# Fitting a minibinder to the strands and loops of an Hsp20 protein

The target was an Hsp20/alpha crystallin family protein, one of the small heat shock proteins, from a Bryobacteraceae bacterium.

Target sequence: MARDREHLPLIYQTLGEPATELAWRPAADIYRTPDGWLLKFELAGVEPEDVSIHVQGCTLTISGVRRDRLADGELRHYSMEISYSRFHRSIQLPSPIDGGSLDVKFHNGILLVRVKNQQEGK

The site comprised two stretches of strand and loop, which faced an 83-residue minibinder.

Starting binder: NRRRRYIERIKEILREYGNEFRPGGPIGKREQRVYINFPYILELYREGEFEKLERFLSGLSEERLERLLRLMERRARRARRRQ

Backbone model:
């Protein structure tokens, strides 16, 4: 069997447009809870003031920027694997979350978002 | 200066209401943006991380401090009405 199509080259880009910095896509764990959801995002090196959460309908989106705060003007790049760029991650849940409630914690580079569903008519 | 006044006012509200505040709130029908600054400073306050709290607030722009303060003043008014 041929390898997955996901291994096709990713060098394709839109001709005639400026090259854009690829957004870093934070890893996410999603837990179903008895009354809703718990979402966990890995945001190592991200400052709280640089994180934004958008919520609408069934979708929760995090976005922001991870800044490289290493201040040393004598450094030359040799091998660079860590993305210090904008990030964006959207999670589409199987049911609407509007009408419920949302709690947020950010600790040691981990963003926790607790969503509690609400039944109509409460 | 304004930044210092905002920071001191934020700290005053935390001392008075910090143990009554909730870190989140309801999810509305419209697109909603949730800012992390408030739940983060609330956590620092409740854990007694006052040096971290001061450093964090001191690093915020005047605009971000003003936005945070306005949110906290609204939350404080709601907390008073619950008595």
């Amino acid at each position: 069997m041929a390898r997955d199509r996901e291994h096709l080259p990713l060098i394709y880009q839109t001709l005639g447009e400026p090259a854009t910095e690829l957004a870093w896509r934070p890893a996410a764990d999603i837990y179903r809870t008895p009354d809703g959801w718990l979402l966990k995002f890995e945001l190592a090196g991200v400052e709280p003031e640089d994180v934004s959460i958008h919520v609408q309908g069934c979708t929760l989106t995090i976005s922001g920027v991870r800044r490289d705060r290493l201040a040393d003007g004598e450094l030359r790049h040799y091998s660079m694997e860590i993305s210090y760029s904008r990030f964006h991650r959207s999670i589409q849940l199987p049911s609407p979350i509007d009408g419920g409630s949302l709690d947020v914690k950010f600790h040691n580079g981990i963003l926790l978002v607790r969503v509690k569903n609400q039944q109509e008519g409460k | 200066n304004r930044r210092r006044r905002y920071i001191e006012r934020i700290k005053e509200i935390l001392r008075e209401y910090g143990n009554e505040f909730r870190p989140g709130g309801p999810i509305g029908k419209r697109e909603q943006r949730v800012y992390i600054n408030f739940p983060y400073i609330l956590e620092l306050y409740r854990e007694g991380e006052f040096e971290k709290l001061e450093r964090f607030l001191s690093g915020l722009s005047e605009e971000r401090l003003e936005r945070l303060l306005r949110l906290m003043e609204r939350r404080a008014r709601r907390a008073r009405r619950r008595q």

The target stretches ran roughly from P48 to Q56 and from I97 to H107. A long binder loop reached both, with further contacts from the helices that followed it. A script chose the swaps, making each candidate from the current lead, the best design up to that point. Every structure and binding outcome here was predicted, and nothing was measured.

## The long loop and nearby helices

The first candidate combined I27→F + E31→D + Q32→L + I36→F. Binder I27 had rested on the target's I97–L102 segment, E31 and Q32 had hydrogen-bonded to target H54 and V55 respectively, and I36 had nestled among nonpolar target residues including I53, V104 and F106. In the predictions, these swaps appeared to compromise binding severely. No reliable pose emerged, so the blame could not be assigned.

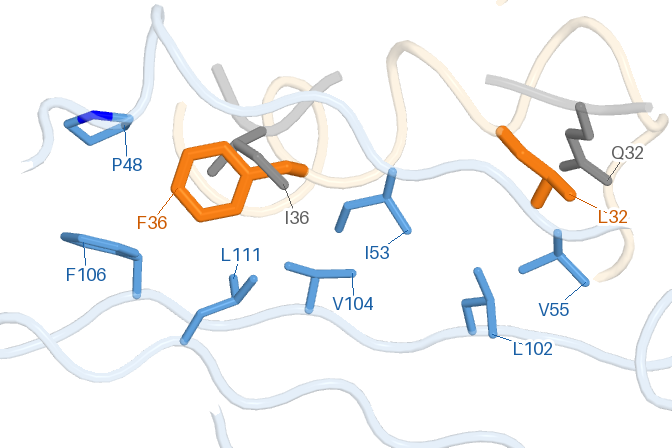
I36→F and Q32→L, with old side chains in gray, new ones in orange, and target residues including I53, V55 and F106 in blue. Only one of the repeated predictions is pictured each time, with dashes for its possible hydrogen bonds; a bond that most other predictions lack is treated as absent in the text.

Next came I27→A + R33→L, changing the same isoleucine and an arginine that had hydrogen-bonded to target H54. With both present, the binder's hold was predicted to loosen greatly. The binder again could not be placed with confidence, leaving no contacts to interpret.

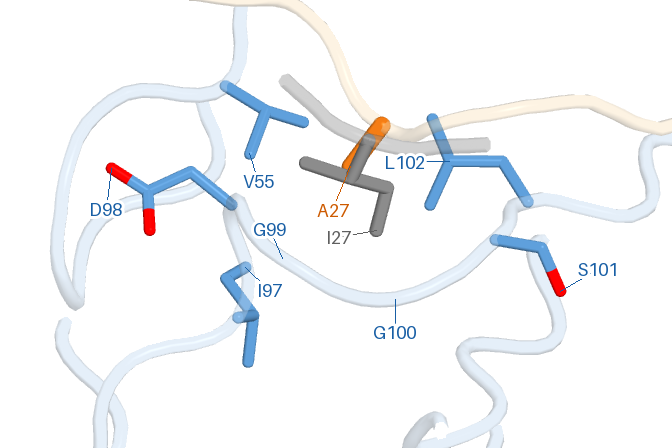
I27→A beside target V55 and the I97–L102 segment.

Y40→F removed the hydroxyl from a binder helix residue that lay against target P48. In the current lead, this seemed inconsequential for predicted binding, and it was not kept. Phenylalanine still met P48, suggesting that the ring mattered more than the hydroxyl.

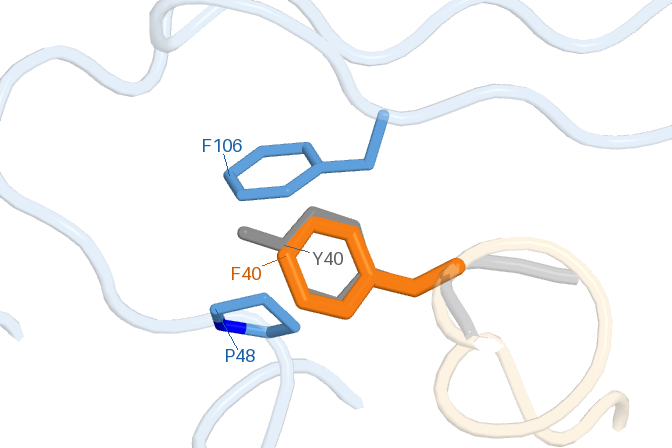
Y40→F with target P48 and F106.

Q32→T + R33→P altered loop neighbors that had bonded to the backbone of target V55 and to target H54, respectively. This binder was predicted to underperform the current lead. It had no dependable pose, and the two effects could not be separated.

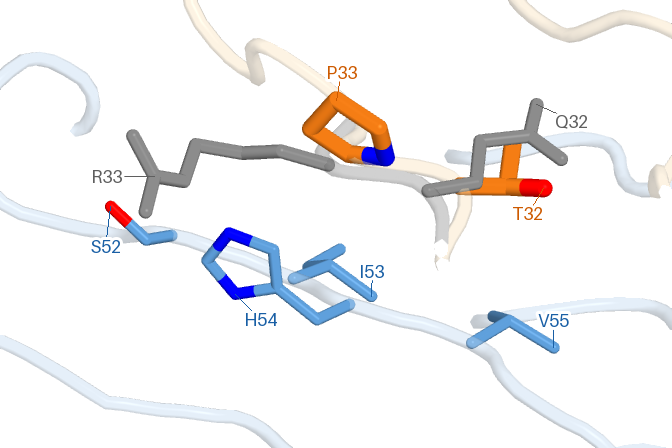
Q32→T and R33→P along target S52–V55.

E31→R + R64→V changed two charges. Binder E31 had touched target H54 and Q56, while R64 had met target E49 and formed a salt bridge with D50. Our calculations indicated that the pair disfavored complex formation. The pose was uncertain, though losing a positive charge beside two acidic residues may have contributed.

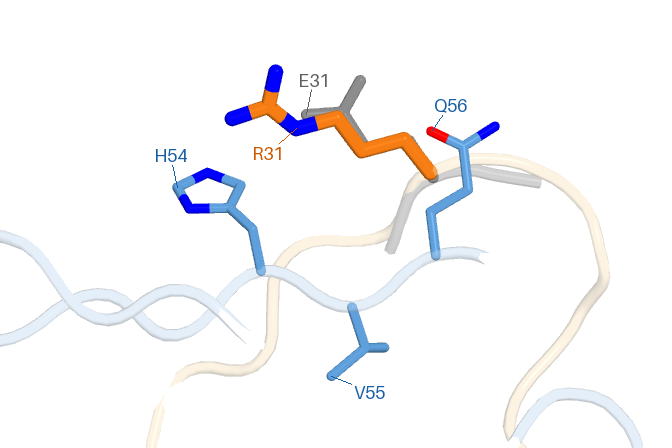
E31→R near target H54, V55 and Q56.

## Along the target's L102–H107 strand

G25→F put an aromatic side chain on a loop glycine whose backbone had hydrogen-bonded to that of target L102. In the models, it appeared to boost binding greatly, and this candidate became the current lead. The backbone bond remained, while binder R33 gained contact with target S52 and binder R64 stopped leaning on target E49. These modest shifts did not explain so large a gain; perhaps replacing a flexible glycine steadied the loop.

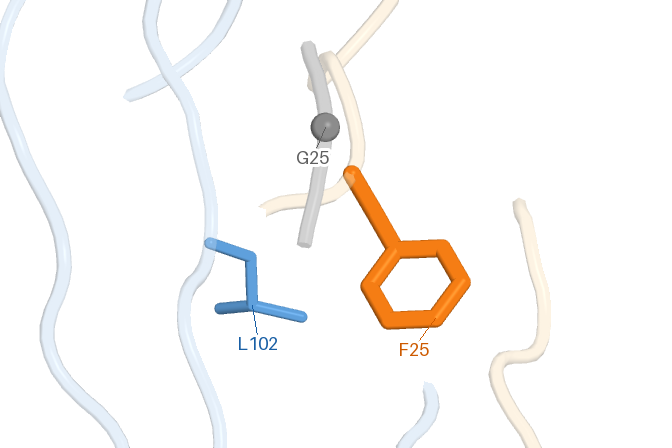
G25→F beside target L102.

P23→S + E43→Q followed. The loop proline had only grazed target D103, and the helix glutamate had by then only brushed target K105, F106 and H107. With these swaps, the binder's hold was expected to tighten, and both were carried forward. S23 hydrogen-bonded to target D103, while binder G24 lost its bond there. Q43 lay against target K105 and bonded to the backbone of F106. Either new polar contact could have helped.

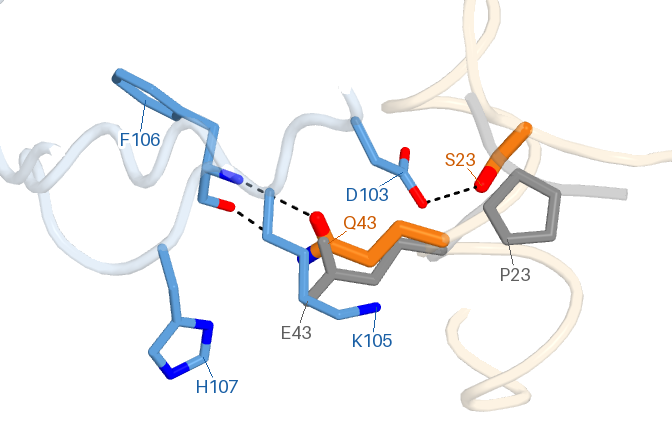
E43→Q and P23→S with target D103, K105, F106 and H107.

## Where the loop spans both stretches

Q32→T + R33→P + V34→T + N37→A reworked the binder segment facing target P48–V55. Q32 and V34 had made backbone bonds to target V55 and I53, R33 had covered target S52 and H54, and N37 had made only glancing contact. Placed in the current lead, the set seemed unfavorable to predicted binding. T34 kept its bond and P33 still met H54, but T32 lost V55 and A37 had no lasting contact. Weaker pairing with the target strand was a plausible cause.

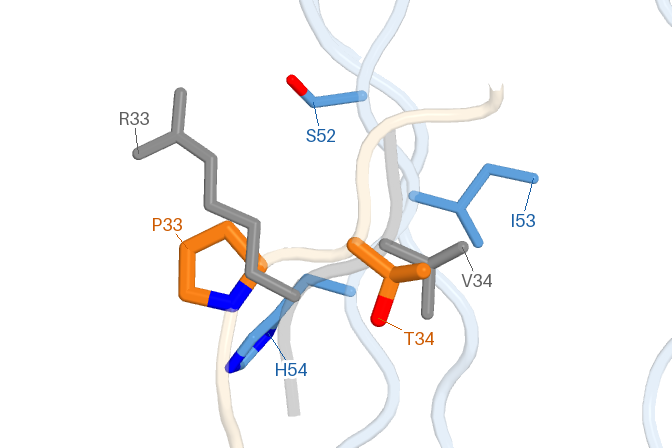
R33→P and V34→T against target S52, I53 and H54.

I27→G removed a side chain that had nestled against target V55, I97, L102 and their neighbors, at a position with backbone bonds to target G99 and G100. The resulting binder was predicted to fall far short of the current lead. Glycine only skimmed G99 and G100, and binder K29, Q32 and R33 also lost contacts, although I36 gained a backbone bond to target V51. Less packing and more flexibility probably unseated this part of the loop.

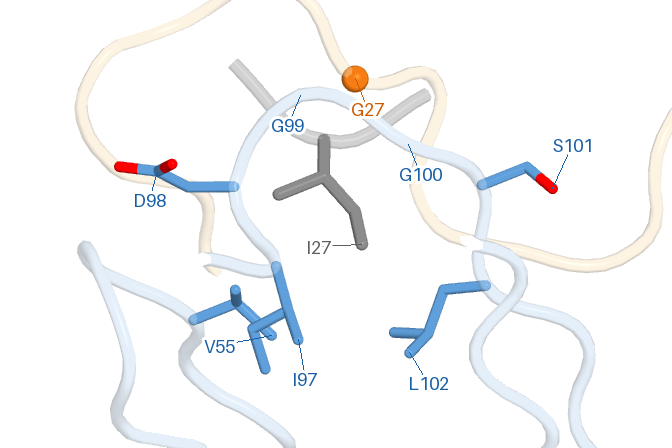
I27→G with target V55 and the I97–L102 segment.

G24→Y added a large ring where the binder loop had lightly touched target L102 and D103. Our calculations indicated that it strongly disfavored complex formation. No trustworthy pose was found; tyrosine may simply have been too bulky for this spot.

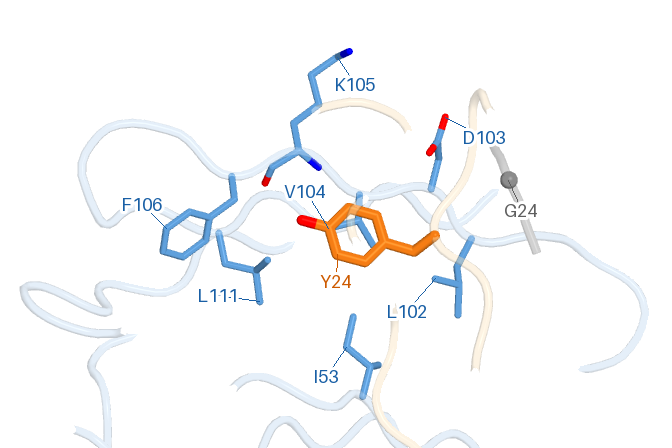
G24→Y, laid onto the earlier design's pose, near target I53, L102–F106 and L111.

Another candidate carried G24→N + I27→A + E31→S + Q43→T. Binder G24 had brushed target L102 and D103, I27 had gripped the I97–L102 segment, E31 had touched target Q56, and Q43 had engaged target K105 and F106. The combination appeared to compromise modelled binding badly. S31 met target H54, but the other new residues made only faint contact, suggesting losses spread over several positions.

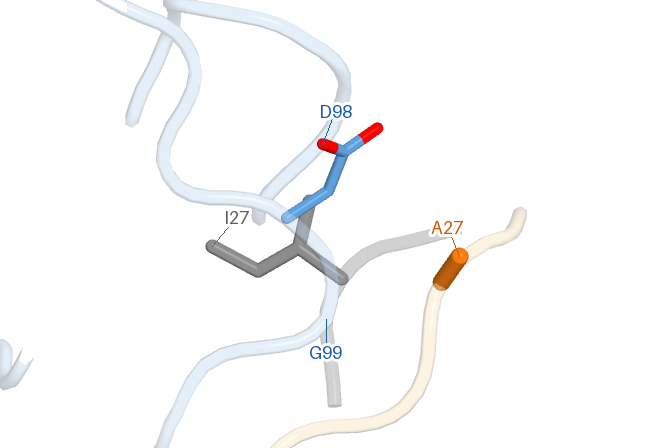
I27→A near target D98 and G99, with the old binder laid onto the new pose.

I27→A + E31→I revisited the binder residues lying on target I97–L102 and Q56. With this pair in place, the hold was predicted to loosen sharply. I31 touched target H54 and Q56, but A27 hardly reached the target, and binder Q32 lost its backbone bond to target V55. New contacts from binder F25 and I36 apparently could not compensate.

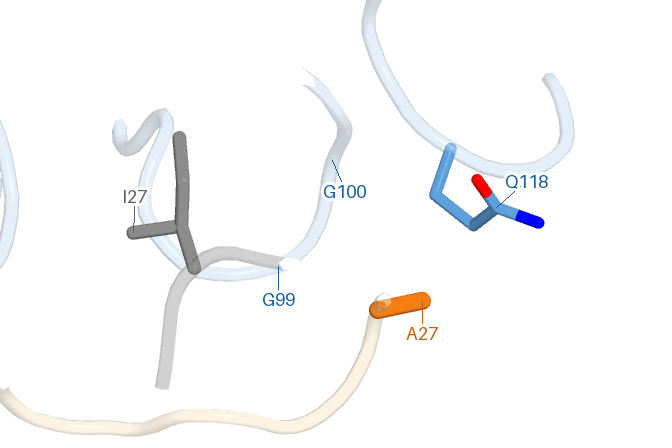
I27→A near target G99, G100 and Q118, with the old binder laid onto the new pose.

## Around the target's P48

F56→I replaced a ring on the binder's third helix that had rested on target P48 and E49. In the current lead, it seemed highly unfavorable to computed binding. There was no convincing pose to inspect, but a branched side chain might be a poor substitute for a flat aromatic face against proline.

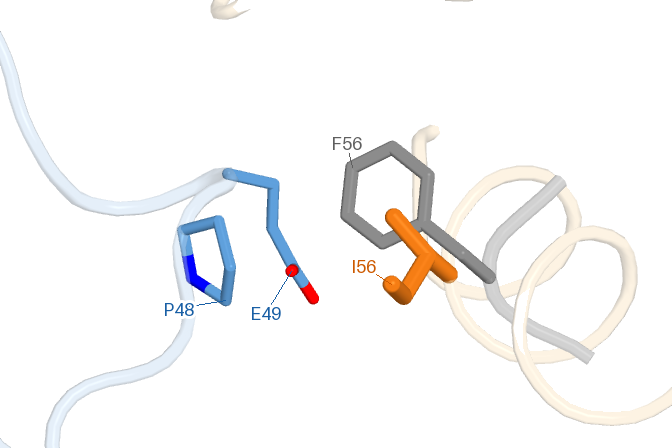
F56→I, laid onto the earlier design's pose, beside target P48 and E49.

Y40→N put a small polar residue where the binder's tyrosine had contacted target P48 and F106. This binder was predicted to underperform the current lead by a wide margin. N40 reached P48 but not F106, and binder Q43 lost its bond to the F106 backbone. Together with the neutral phenylalanine swap, this pointed to a need for an aromatic ring.

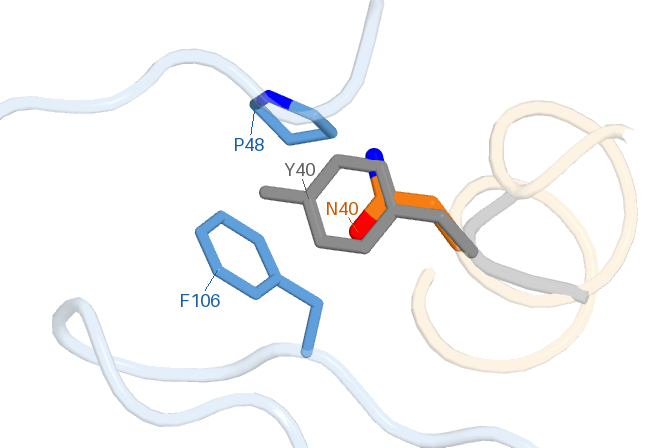
Y40→N with target P48 and F106.

## Facing the target's H54 and V104

G24→S + I27→A + R33→P + Y45→F touched both loop and helix. Binder G24 had grazed target L102 and D103, I27 had sat against target V55 and I97–L102, R33 had lain on target S52 and H54, and Y45 had lacked any consistent target contact. Our calculations indicated that the set favored complex formation, and this candidate became the current lead.

This time A27 stayed against target V55, D98, S101 and L102, keeping a backbone bond to G100. P33 met target H54, S24 made only light contact, and F45 had no steady partner on the target. Binder F25 gained packing on target V104, and binder G28 and E31 gained backbone hydrogen bonds to target D98 and H54, though Q32 lost its bond to target V55. The loop seemed to have settled differently, accommodating alanine and proline swaps previously seen only in losing candidates. No single swap could take the credit.

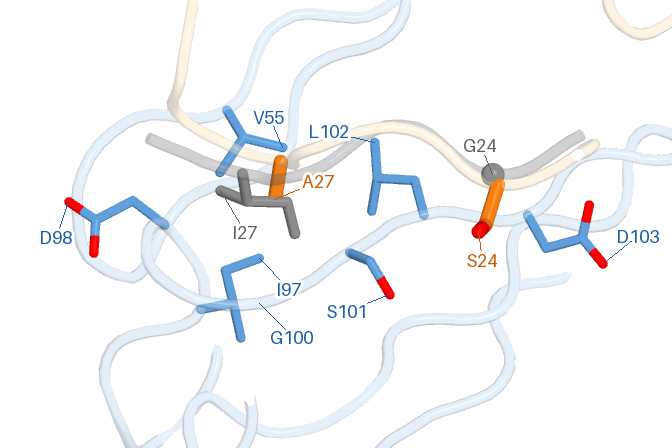
I27→A and G24→S with target residues including V55, D98, L102 and D103.

E31→I was then tried alone, at the residue making that backbone bond to target H54. With it present, the binder's hold was expected to weaken greatly. I31 lay on target Q56 and the H54 bond vanished, as did the backbone bond between binder I36 and target V51. Isoleucine, which branches close to the backbone, may have shifted the loop's path.

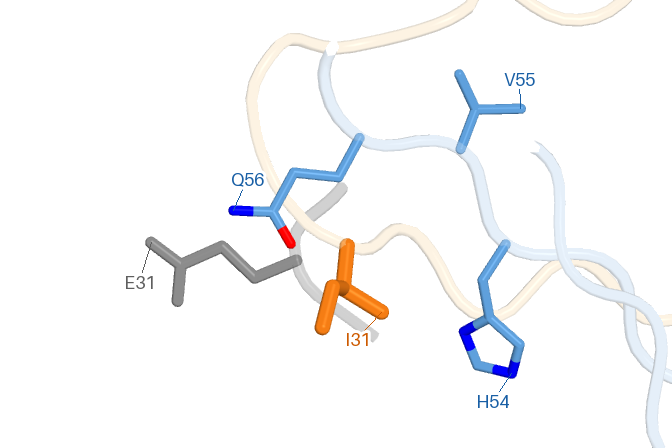
E31→I beside target H54, V55 and Q56.

P39→M replaced a proline early in the binder's second helix that had just brushed target V104. Placed in the current lead, it seemed very unfavorable to predicted binding. Methionine reached target D103, but binder G28 lost its bond to target D98, and both E31 and P33 let go of target H54. The proline probably helped set the geometry between helix and loop.

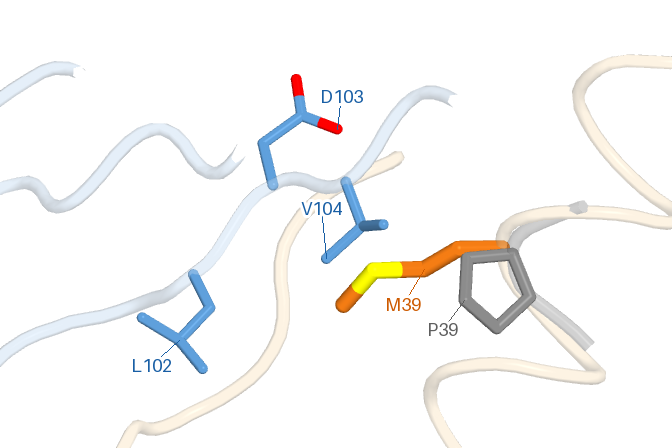
P39→M with target L102, D103 and V104.

## The interface as a whole

The best design carried P23→S + G24→S + G25→F + I27→A + R33→P + E43→Q + Y45→F and was predicted to bind far better than the starting binder.

Final binder: NRRRRYIERIKEILREYGNEFRSSFPAGKREQPVYINFPYILQLFREGEFEKLERFLSGLSEERLERLLRLMERRARRARRRQ

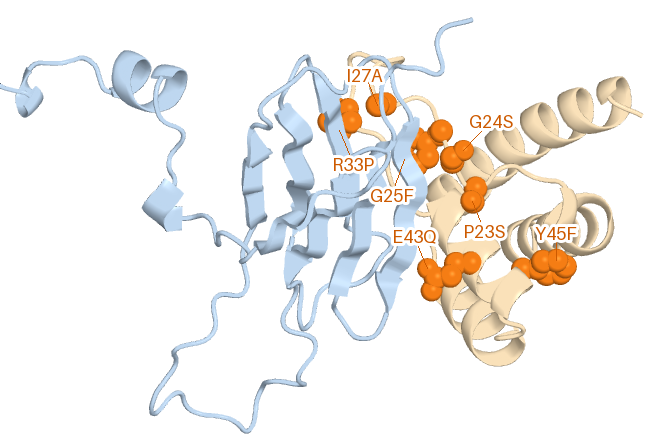
The final complex, with the target in pale blue, the binder in pale orange and side chains that differ from the start as orange spheres.

The predictions favored a binder loop that made backbone hydrogen bonds to both target stretches: F25, A27 and G28 to target L102, G100 and D98, and E31, V34 and I36 to target H54, I53 and V51. Phenylalanine in place of glycine at binder position 25 was the one gain traced to a single swap. Nonpolar packing came from binder I36, never varied alone, and from aromatic rings at 40 and 56 around target P48. Polar partners completed the site, with binder S23 meeting target D103, Q43 and E47 meeting target H107, and R64 pairing with the target's acidic E49 and D50.

The predictions argued against tyrosine at binder position 24, glycine at 27, isoleucine at 31, methionine at 39, and loss of the ring at 40 or 56. Alanine at 27 and proline at 33 were favored only together, alongside S24 and F45, so the models supported using those four as a set.